The target is a ribosomal-protein-alanine acetyltransferase from Bacteroides. Its binding site combines a largely loop-like stretch, which offers exposed backbone for hydrogen bonding, with a neighbouring helix bearing both hydrophobic and basic side chains.

Target sequence: MLHIEKVEKSSEFILESVSKLISQLTSGDVYFTKSDFDNIISSECSNLYLLYNDDIIVGMFTLAHYITPTGKKYWLEDVVISEDMRGQSLGKRMVEEAIRIVSKDGKSKLMLTSKPSRIVANKLYQSVGFQKKETNVYKMDFDK

Starting minibinder: GITPRELAEALAEEPPDFSAADYGVEELERSEDGALREVGRRYREAFIREPSEEAIAAKMREILEEYEASQ

Modelled complex:
Amino acid sequence: MLHIEKVEKSSEFILESVSKLISQLTSGDVYFTKSDFDNIISSECSNLYLLYNDDIIVGMFTLAHYITPTGKKYWLEDVVISEDMRGQSLGKRMVEEAIRIVSKDGKSKLMLTSKPSRIVANKLYQSVGFQKKETNVYKMDFDK
Amino acid sequence: GITPRELAEALAEEPPDFSAADYGVEELERSEDGALREVGRRYREAFIREPSEEAIAAKMREILEEYEASQ
């Protein structure tokens, strides 16, 4: 049975499963440690959600949020489905669940970023109600 | 937006994003164009059956080329 749960407790099974899903997303350059996991669990602002098929983890997404003087803002991050579950329309289902979760929390905005080259994904996001926002994303890396 | 033909091309040129490719295939399967519906059906079979992202992309390219040759 497919269901989505927020991660509330540390578990070696979850750590291993999430690490495997991350390798699909980032080509293996990112290591998800127990310390990283503990930081997520202790955070009020970063919520990890897992897609289960019975007792097997087959997908994830993160909803992060913060409040500024201009309002409460949510970000959808790290949406991934296990390649073992391909062909079951689970990507759309996960994005729709993220929207449902945020919509219940009152007035806010839900945002995500996506490369222009992700044509199919970008069509999916617009089909479920996201609007393309014309803005730039700037980053600065700090290595130490 | 993009047309059903452009969607078929995007699916074949971009390795499957498992979070989104199913949606794209479903849209093709709903196309008013019967030949593109069949492309969608064949894409779905490839997406499920092929052993890797590389194999999926190669098979989708083959299916698209056969479609283009038949037009």
């Amino acid at each position: 049975m497919l269901h989505i749960e927020k991660v509330e407790k540390s578990s070696e099974f979850i750590l291993e499963s999430v690490s495997k899903l991350i390798s699909q997303l980032t080509s293996g350059d990112v290591y998800f440690t127990k310390s990283d996991f503990d930081n997520i669990i202790s955070s009020e602002c970063s919520n990890l959600y897992l897609l289960y098929n019975d007792d097997i983890i087959v997908g994830m997404f993160t909803l992060a949020h913060y409040i500024t003087p201009t309002g409460k803002k949510y970000w959808l991050e790290d949406v991934v489905i296990s390649e073992d579950m391909r062909g079951q329309s689970l990507g759309k289902r996960m994005v729709e669940e993220a929207i449902r979760i945020v919509s219940k929390d009152g007035k806010s905005k839900l945002m995500l970023t996506s490369k222009p080259s992700r044509i199919v994904a970008n069509k999916l996001y617009q089909s479920v109600g996201f609007q393309k926002k014309e803005t730039n994303v700037y980053k600065m890396d700090f290595d130490k | 937006g993009i047309t059903p033909r452009e969607l078929a091309e995007a699916l074949a040129e971009e390795p499957p994003d498992f979070s989104a490719a199913d949606y794209g295939v479903e849209e093709l399967e709903r196309s008013e164009d019967g030949a593109l519906r069949e492309v969608g059906r064949r894409y779905r079979e490839a997406f499920i059956r092929e052993p890797s992202e590389e194999a999926i992309a190669a098979k989708m390219r083959e299916i698209l080329e056969e479609y283009e040759a038949s037009q």

All structures and outcomes described here are predicted by a model, and none has been measured. Each mutant is built on and compared with the template, the best design so far. The binder has 71 residues, so higher numbers always belong to the target, and lower ones belong to the binder unless marked otherwise.

The target's site runs mainly from Val79 to Lys92 and from Ser117 to Ser127. In the starting design, the binder's Ile2, Leu7, Ala10, Leu11, Ala20 and Tyr23 cover the helix that begins at Ile119, and Asp17 forms a salt bridge with Arg118. Asp22 and Glu26 hydrogen-bond to the Gly87–Ser89 loop, while Phe18, Phe47, Glu50 and Ile56 gather around Arg86.

With I48R/P51S, the modelled interface is essentially unchanged. Ile48, in helix 3, and Pro51, in the following loop, only graze the target's Arg86. Arg48 brushes Gly87 instead and Ser51 finds no lasting partner, so little seems at stake. Helix 1 also trades contacts, with Ala10 and Leu11 letting go as Glu6 reaches Ile119.

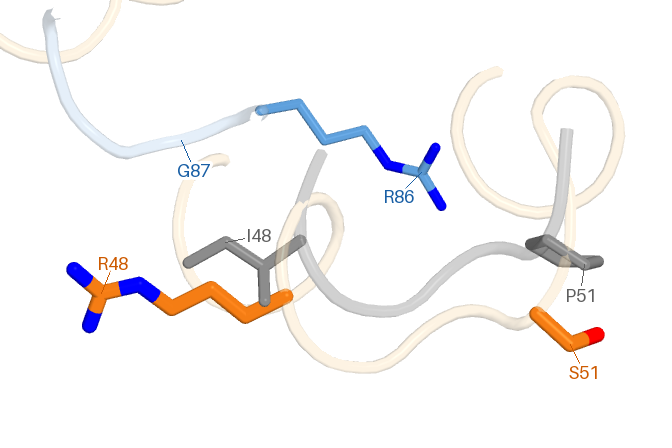
I48R/P51S beside Arg86 and Gly87, with old side chains in gray, new ones in orange and target residues in blue. These views use one predicted model apiece and draw its polar contacts as dashes; some don't hold up in repeat predictions, and the text doesn't count them.

The modelled interface deteriorates with D17S/I56N, and the binder can no longer be placed reliably. Serine lacks the charge that pairs the loop residue Asp17 with Arg118, and asparagine is more polar than the isoleucine of helix 4 that leans on Arg86. Either loss could matter.

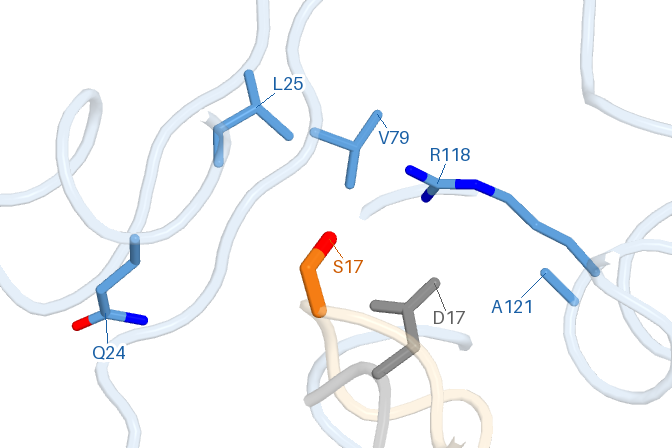
D17S with the target's Gln24, Val79, Arg118 and Ala121.

S19N/D22T leaves the modelled interface about level. The loop residue Ser19 sits loosely near Val79 and Ile81, whereas Asn19 hydrogen-bonds to their backbone and contacts Val80. In helix 2, Thr22 gives up the aspartate's hydrogen bonds to the Gly87–Ser89 backbone and simply rests against Gln88. The pose shifts, and gain and loss may cancel.

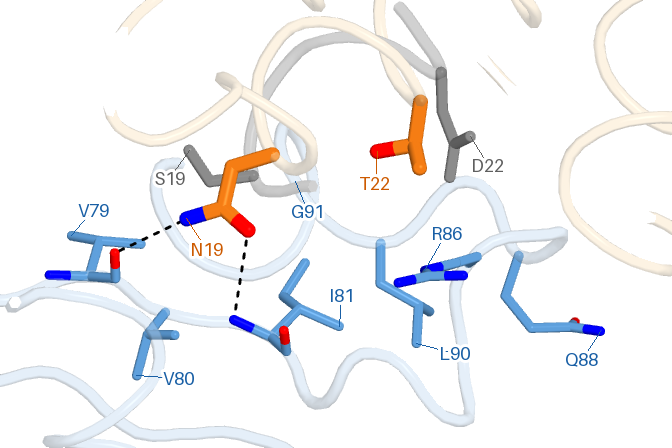
S19N/D22T with the target's Val79, Val80, Ile81 and Gln88.

For D22E/E50D, the modelled interface again holds steady. Glu22 still bonds to the backbone of Gly87 and Ser89, suggesting that this loop accepts a longer carboxylate. Asp50 loses the backbone hydrogen bond that Glu50 makes to Arg86, with no evident net cost.

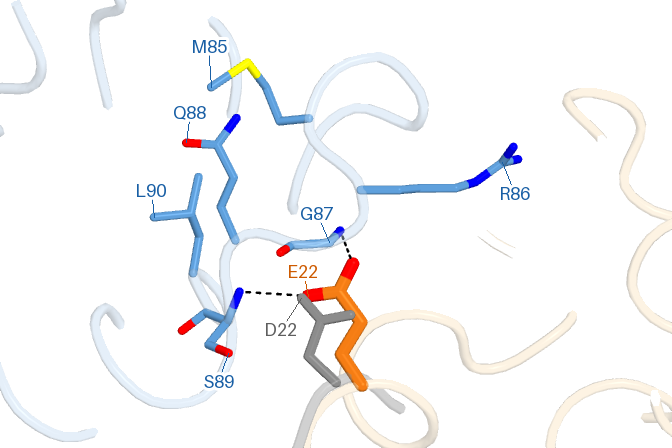
D22E beside the target's Arg86, Gly87, Gln88 and Ser89.

F47W/E50Q/I56Q makes no real difference to the modelled interface. Trp47, in helix 3, lies against Gly87 rather than Arg86, and the backbone hydrogen bonds from positions 47 and 50 disappear. Gln56 replaces a nonpolar contact with a hydrogen bond to Arg86, which may compensate. The template is still the starting design.

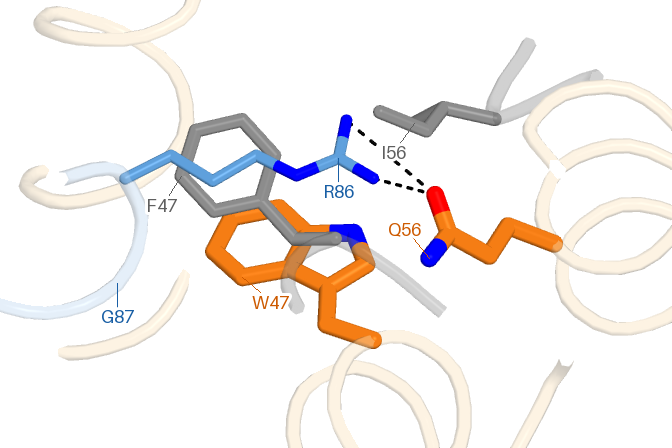
F47W/I56Q beside the target's Arg86 and Gly87.

With S19I/Y23F/V25M, the modelled interface improves greatly. Where serine made only glancing contact, Ile19 nestles against Val79, Val80 and Ile81. Phe23, in helix 2, keeps the tyrosine's contacts with Lys123, Leu124 and Ser127, and position 25 stays off the target. Burying a branched hydrocarbon against a hydrophobic patch is the likeliest explanation, although the substitutions are not tested separately. This mutant becomes the template.

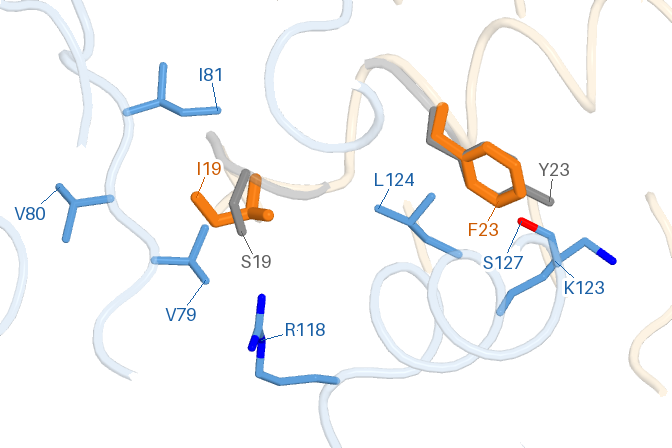
S19I/Y23F with the target's Val79, Val80, Ile81, Lys123, Leu124 and Ser127.

L11R/F23L makes the modelled interface deteriorate sharply, leaving no dependable binding geometry. In the template, Leu11 of helix 1 covers Val120, a poor partner for a charged arginine. Leucine at position 23 remains hydrophobic but lacks the flat ring that spreads across the target's helix. Both changes are plausible causes.

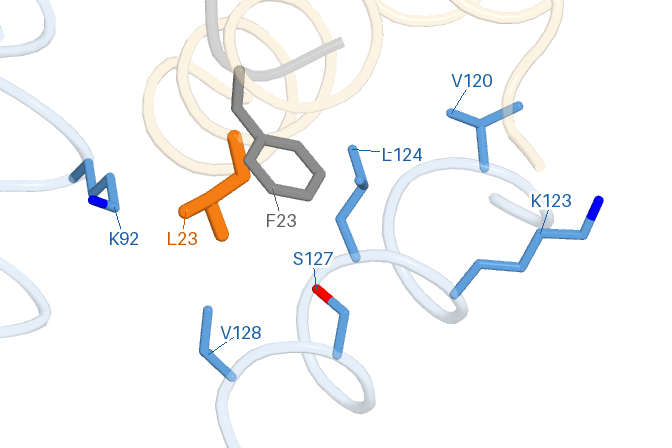
F23L with the target's Lys123, Leu124 and Ser127.

Under I2A/G24S/E26Q, the modelled interface deteriorates severely and the binder's position becomes uncertain. Alanine shortens the N-terminal side chain that lies along Lys123. In helix 2, serine adds bulk where Gly24 skims Val120, and glutamine neutralizes the partner of Ser89. Their separate effects cannot be read from this mutant.

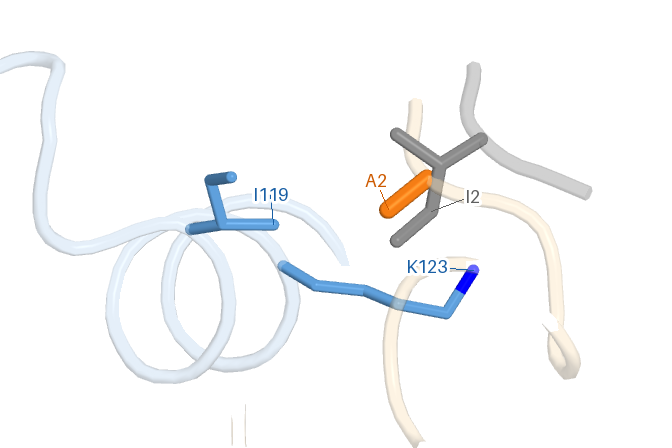
I2A near the target's Ile119 and Lys123.

The mutant A10Y/F18K/F23L also shows a large deterioration of the modelled interface, with no trustworthy placement. Tyrosine may crowd the spot where Ala10 of helix 1 meets Ile119. Lysine replaces the loop phenylalanine that contacts Glu83 and Arg86, bringing a positive charge near both the acid and the arginine. The ring at position 23 is lost too.

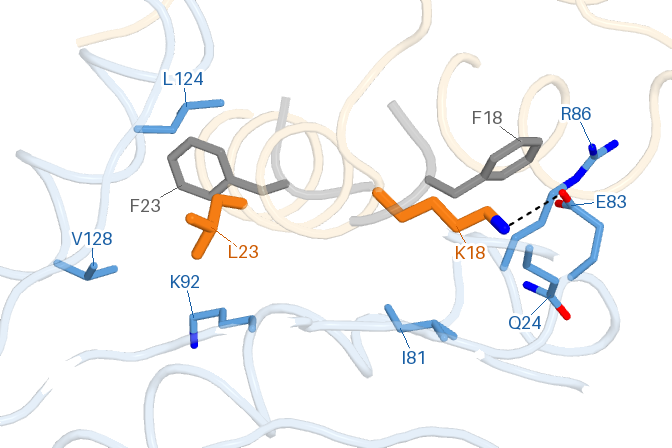
F18K/F23L with the target's Glu83, Arg86 and Leu124.

With A10G/E50D, the modelled interface deteriorates greatly and no clear pose emerges. Glycine removes the methyl group touching Ile119 and tends to destabilize helices, while position 50 supplies a backbone bond to Arg86. Since E50D was tolerated earlier, suspicion falls on A10G, though the template and accompanying substitution differ.

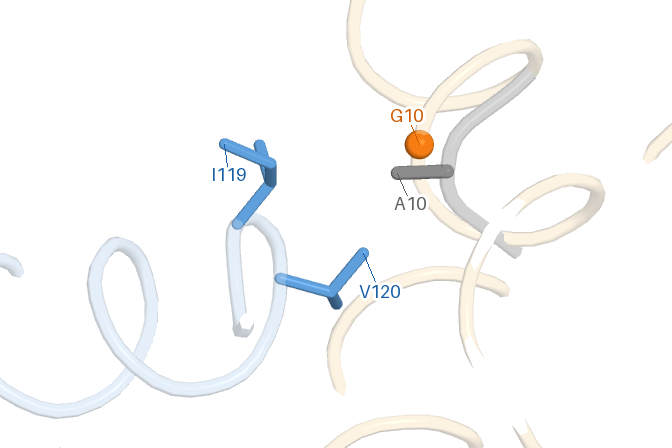
A10G beside the target's Ile119 and Val120.

D17Y/I19V causes the modelled interface to deteriorate substantially. Tyr17 lies against Arg118 and Ala121 but cannot form the salt bridge. Val19, one carbon smaller than isoleucine, touches Val79 and Gly91 but no longer holds Val80 or Ile81. Lost charge pairing and a less well filled patch may both contribute.

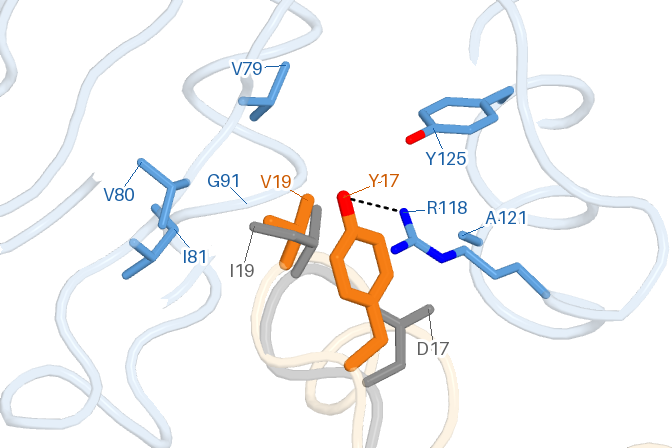
D17Y/I19V with the target's Val79, Val80, Ile81, Gly91, Arg118 and Ala121.

The modelled interface deteriorates steeply with I2L/L7F/E50A. Leu2 retains Lys123 and adds Val120, but in helix 1, Phe7 scarcely reaches Val120, whereas Leu7 fitted against both residues. Ala50 loses the backbone bond to Arg86. A rigid ring may suit position 7 less well than a flexible aliphatic chain.

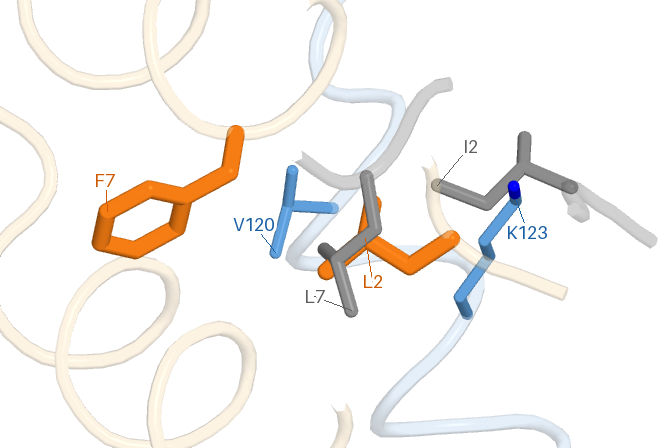
I2L/L7F with the target's Val120 and Lys123, the old binder superimposed on the new pose.

For L7Y/A10I/D17F, the modelled interface deteriorates by a wide margin. Tyr7, like Phe7, makes only faint contact with Val120. Ile10 moves from Ile119 to Val120, from which Leu11 withdraws, and Phe17 exchanges the salt bridge for nonpolar contact with Arg118 and Ala121. Arg86 also loses its contact with Phe18 and its bond to Phe47, so the larger side chains appear to unsettle the wider fit.

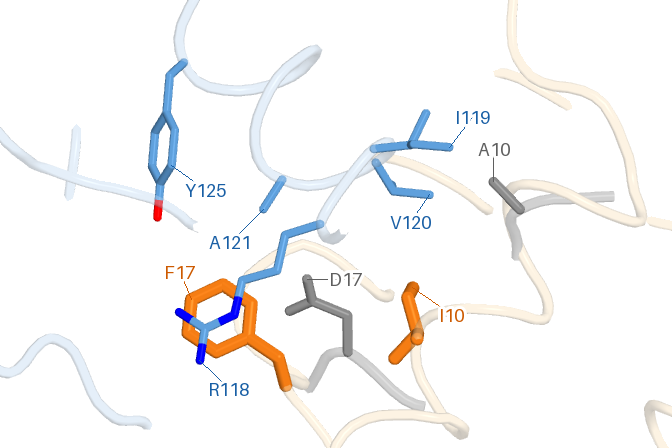
A10I/D17F with the target's Arg118, Ile119, Val120 and Ala121.

F23P/I56E brings a major deterioration of the modelled interface, and the model cannot settle on a pose. Proline removes the ring facing Lys123, Leu124 and Ser127 and may distort helix 2. Ile56 is only marginally in touch with Arg86 in this template, which makes position 23 the likelier cause.

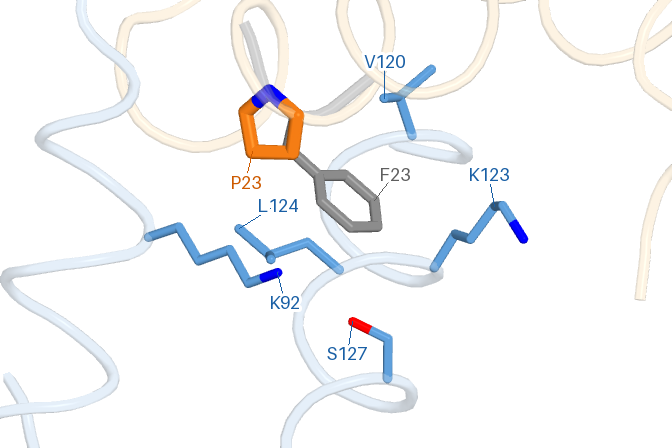
F23P with the target's Lys123, Leu124 and Ser127.

With D17Y/E26Q/I56A, the modelled interface deteriorates heavily. Gln26 keeps the hydrogen bond to Ser89, so that bond does not require a charge. Neither Tyr17 nor Ala56 holds on to the target, Ile19 slips off Val80, and Ile48 loses the backbone bond it makes to Arg86 in the template. The missing Arg118 salt bridge is again a reasonable suspect.

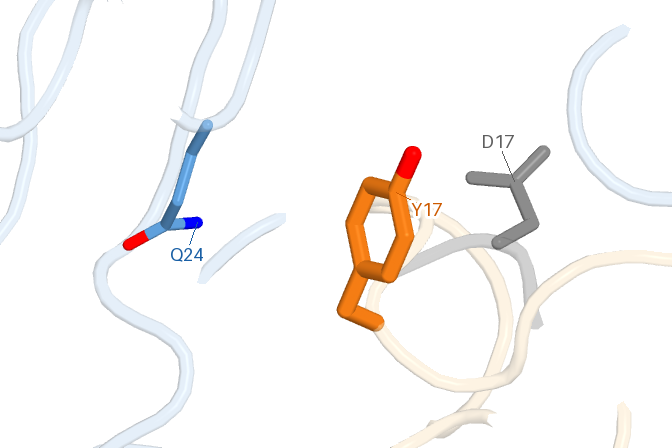
D17Y with the target's Gln24, the old binder superimposed on the new pose.

D17Y/D22E/F23S likewise makes the modelled interface deteriorate greatly. Glu22 preserves the aspartate's loop contacts, and Tyr17 hydrogen-bonds to Arg118 without pairing its charge. The small Ser23 just skirts Lys92 and Leu124. A new salt bridge from Glu27 to Lys123 apparently cannot make up for the lost ring and the lost charge pair.

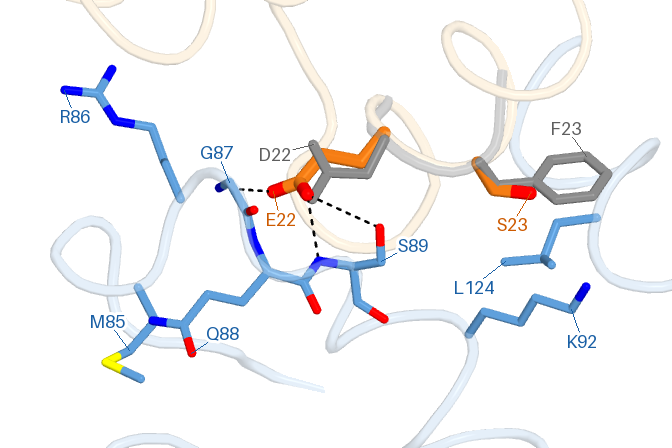
D22E/F23S with the target's Gly87, Gln88, Ser89, Lys92 and Leu124.

The modelled interface improves with A21S/R49E. Neither original residue has a stable target contact. Ser21, in helix 2, lightly touches Val120, and Glu49, in helix 3, remains unengaged. Elsewhere, Glu14 gains a hydrogen bond to the Val120 backbone and Ile19 reaches Gly91, while Asp22 eases away from Ser89 but keeps its backbone bond. The substituted residues' own contacts do not explain the gain, which may be indirect. This mutant is the new template.

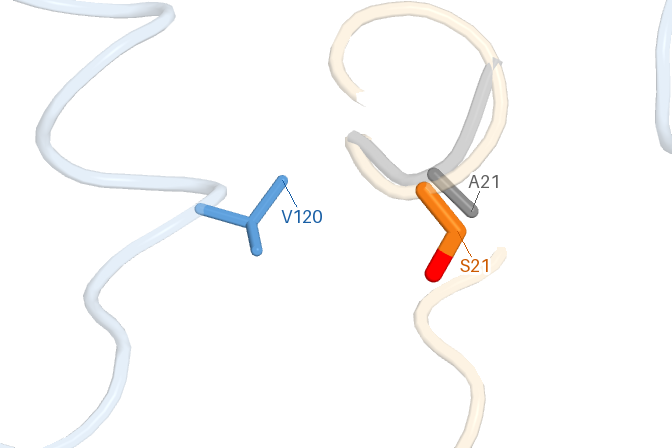
A21S beside the target's Val120.

A10L/F18W/F23L makes the modelled interface deteriorate drastically, with no credible docking arrangement. It enlarges the side chains facing Ile119 and the Glu83/Arg86 pair while removing the ring over Leu124. All the replacements are hydrophobic, which suggests that shape matters here as well as greasiness.

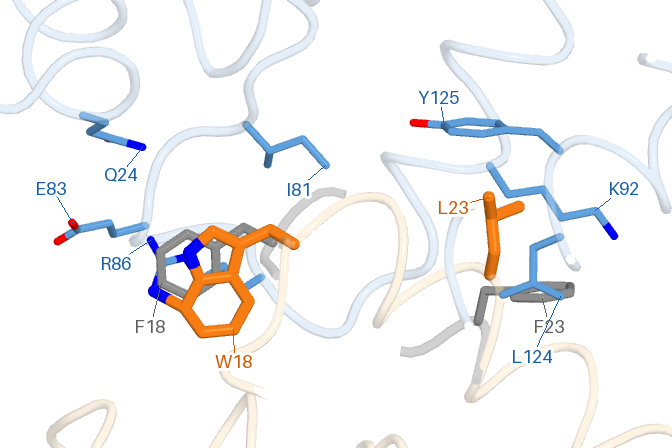
F18W/F23L with the target's Glu83, Arg86 and Leu124.

With I19F/F47Y, the modelled interface deteriorates considerably. Tyr47 keeps the phenylalanine's contacts with Arg86 and Gly87. Phe19 retains Val79 and Gly91 but leaves Val80 and Ile81 for Val95, Ala121, Leu124 and Tyr125. Reaching more of the target does not guarantee a better fit, and the ring may be too bulky here, though the added hydroxyl at position 47 cannot be excluded.

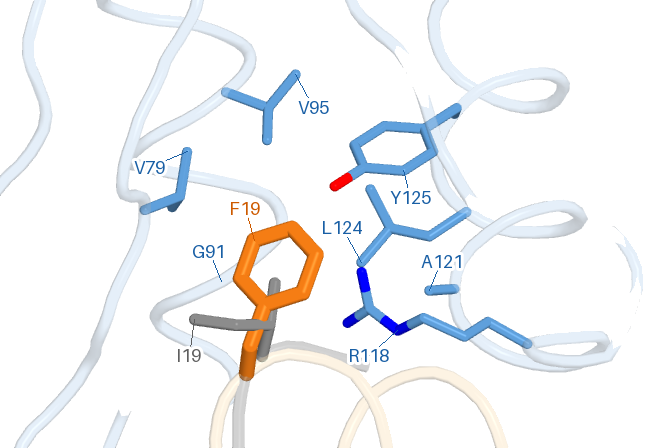
I19F with the target's Val79, Gly91, Val95, Ala121, Leu124 and Tyr125.

The best design overall carries S19I/A21S/Y23F/V25M/R49E. Its modelled interface is far better than the starting one and is predicted with confidence, although the binder's Glu53 sits near the like-charged Glu83.

Final sequence: GITPRELAEALAEEPPDFIASDFGMEELERSEDGALREVGRRYREAFIEEPSEEAIAAKMREILEEYEASQ

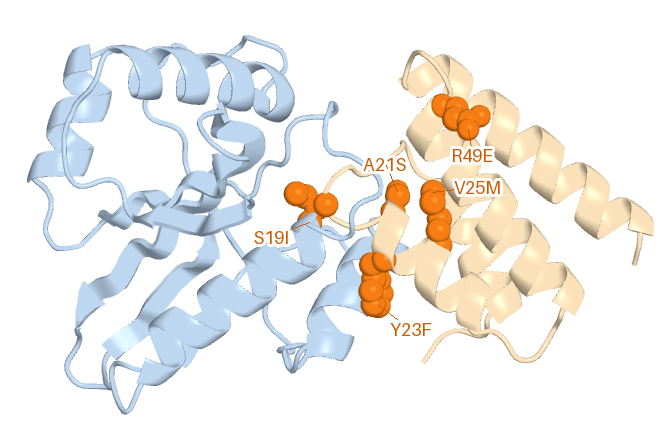
The final complex, with the target in pale blue, the binder in pale orange and side chains that differ from the start as orange spheres.

Because substitutions come in groups, the preferences of individual positions remain inferences. The predictions favor isoleucine at binder position 19 against the target's Val79–Ile81, an aromatic ring at 23 over Lys123, Leu124 and Ser127, and aspartate at 17 to pair with Arg118. Along the target's Ile119, Val120 and Lys123, they favor the compact aliphatic set of Ile2, Leu7, Ala10 and Leu11, with Glu14 bonding to the backbone. The Gly87–Ser89 loop accepts either carboxylate at 22 and a hydrogen-bonding partner at 26. Phe18 and the backbone of residues 47, 48 and 50 hold Arg86, though the side chains at 47, 48, 50 and 56 appear more forgiving, at least in the starting design. The predictions argue against neutralizing position 17, removing the ring at 23, placing aromatics at 7, changing the size of Ala10, or replacing Ile19 with valine or phenylalanine.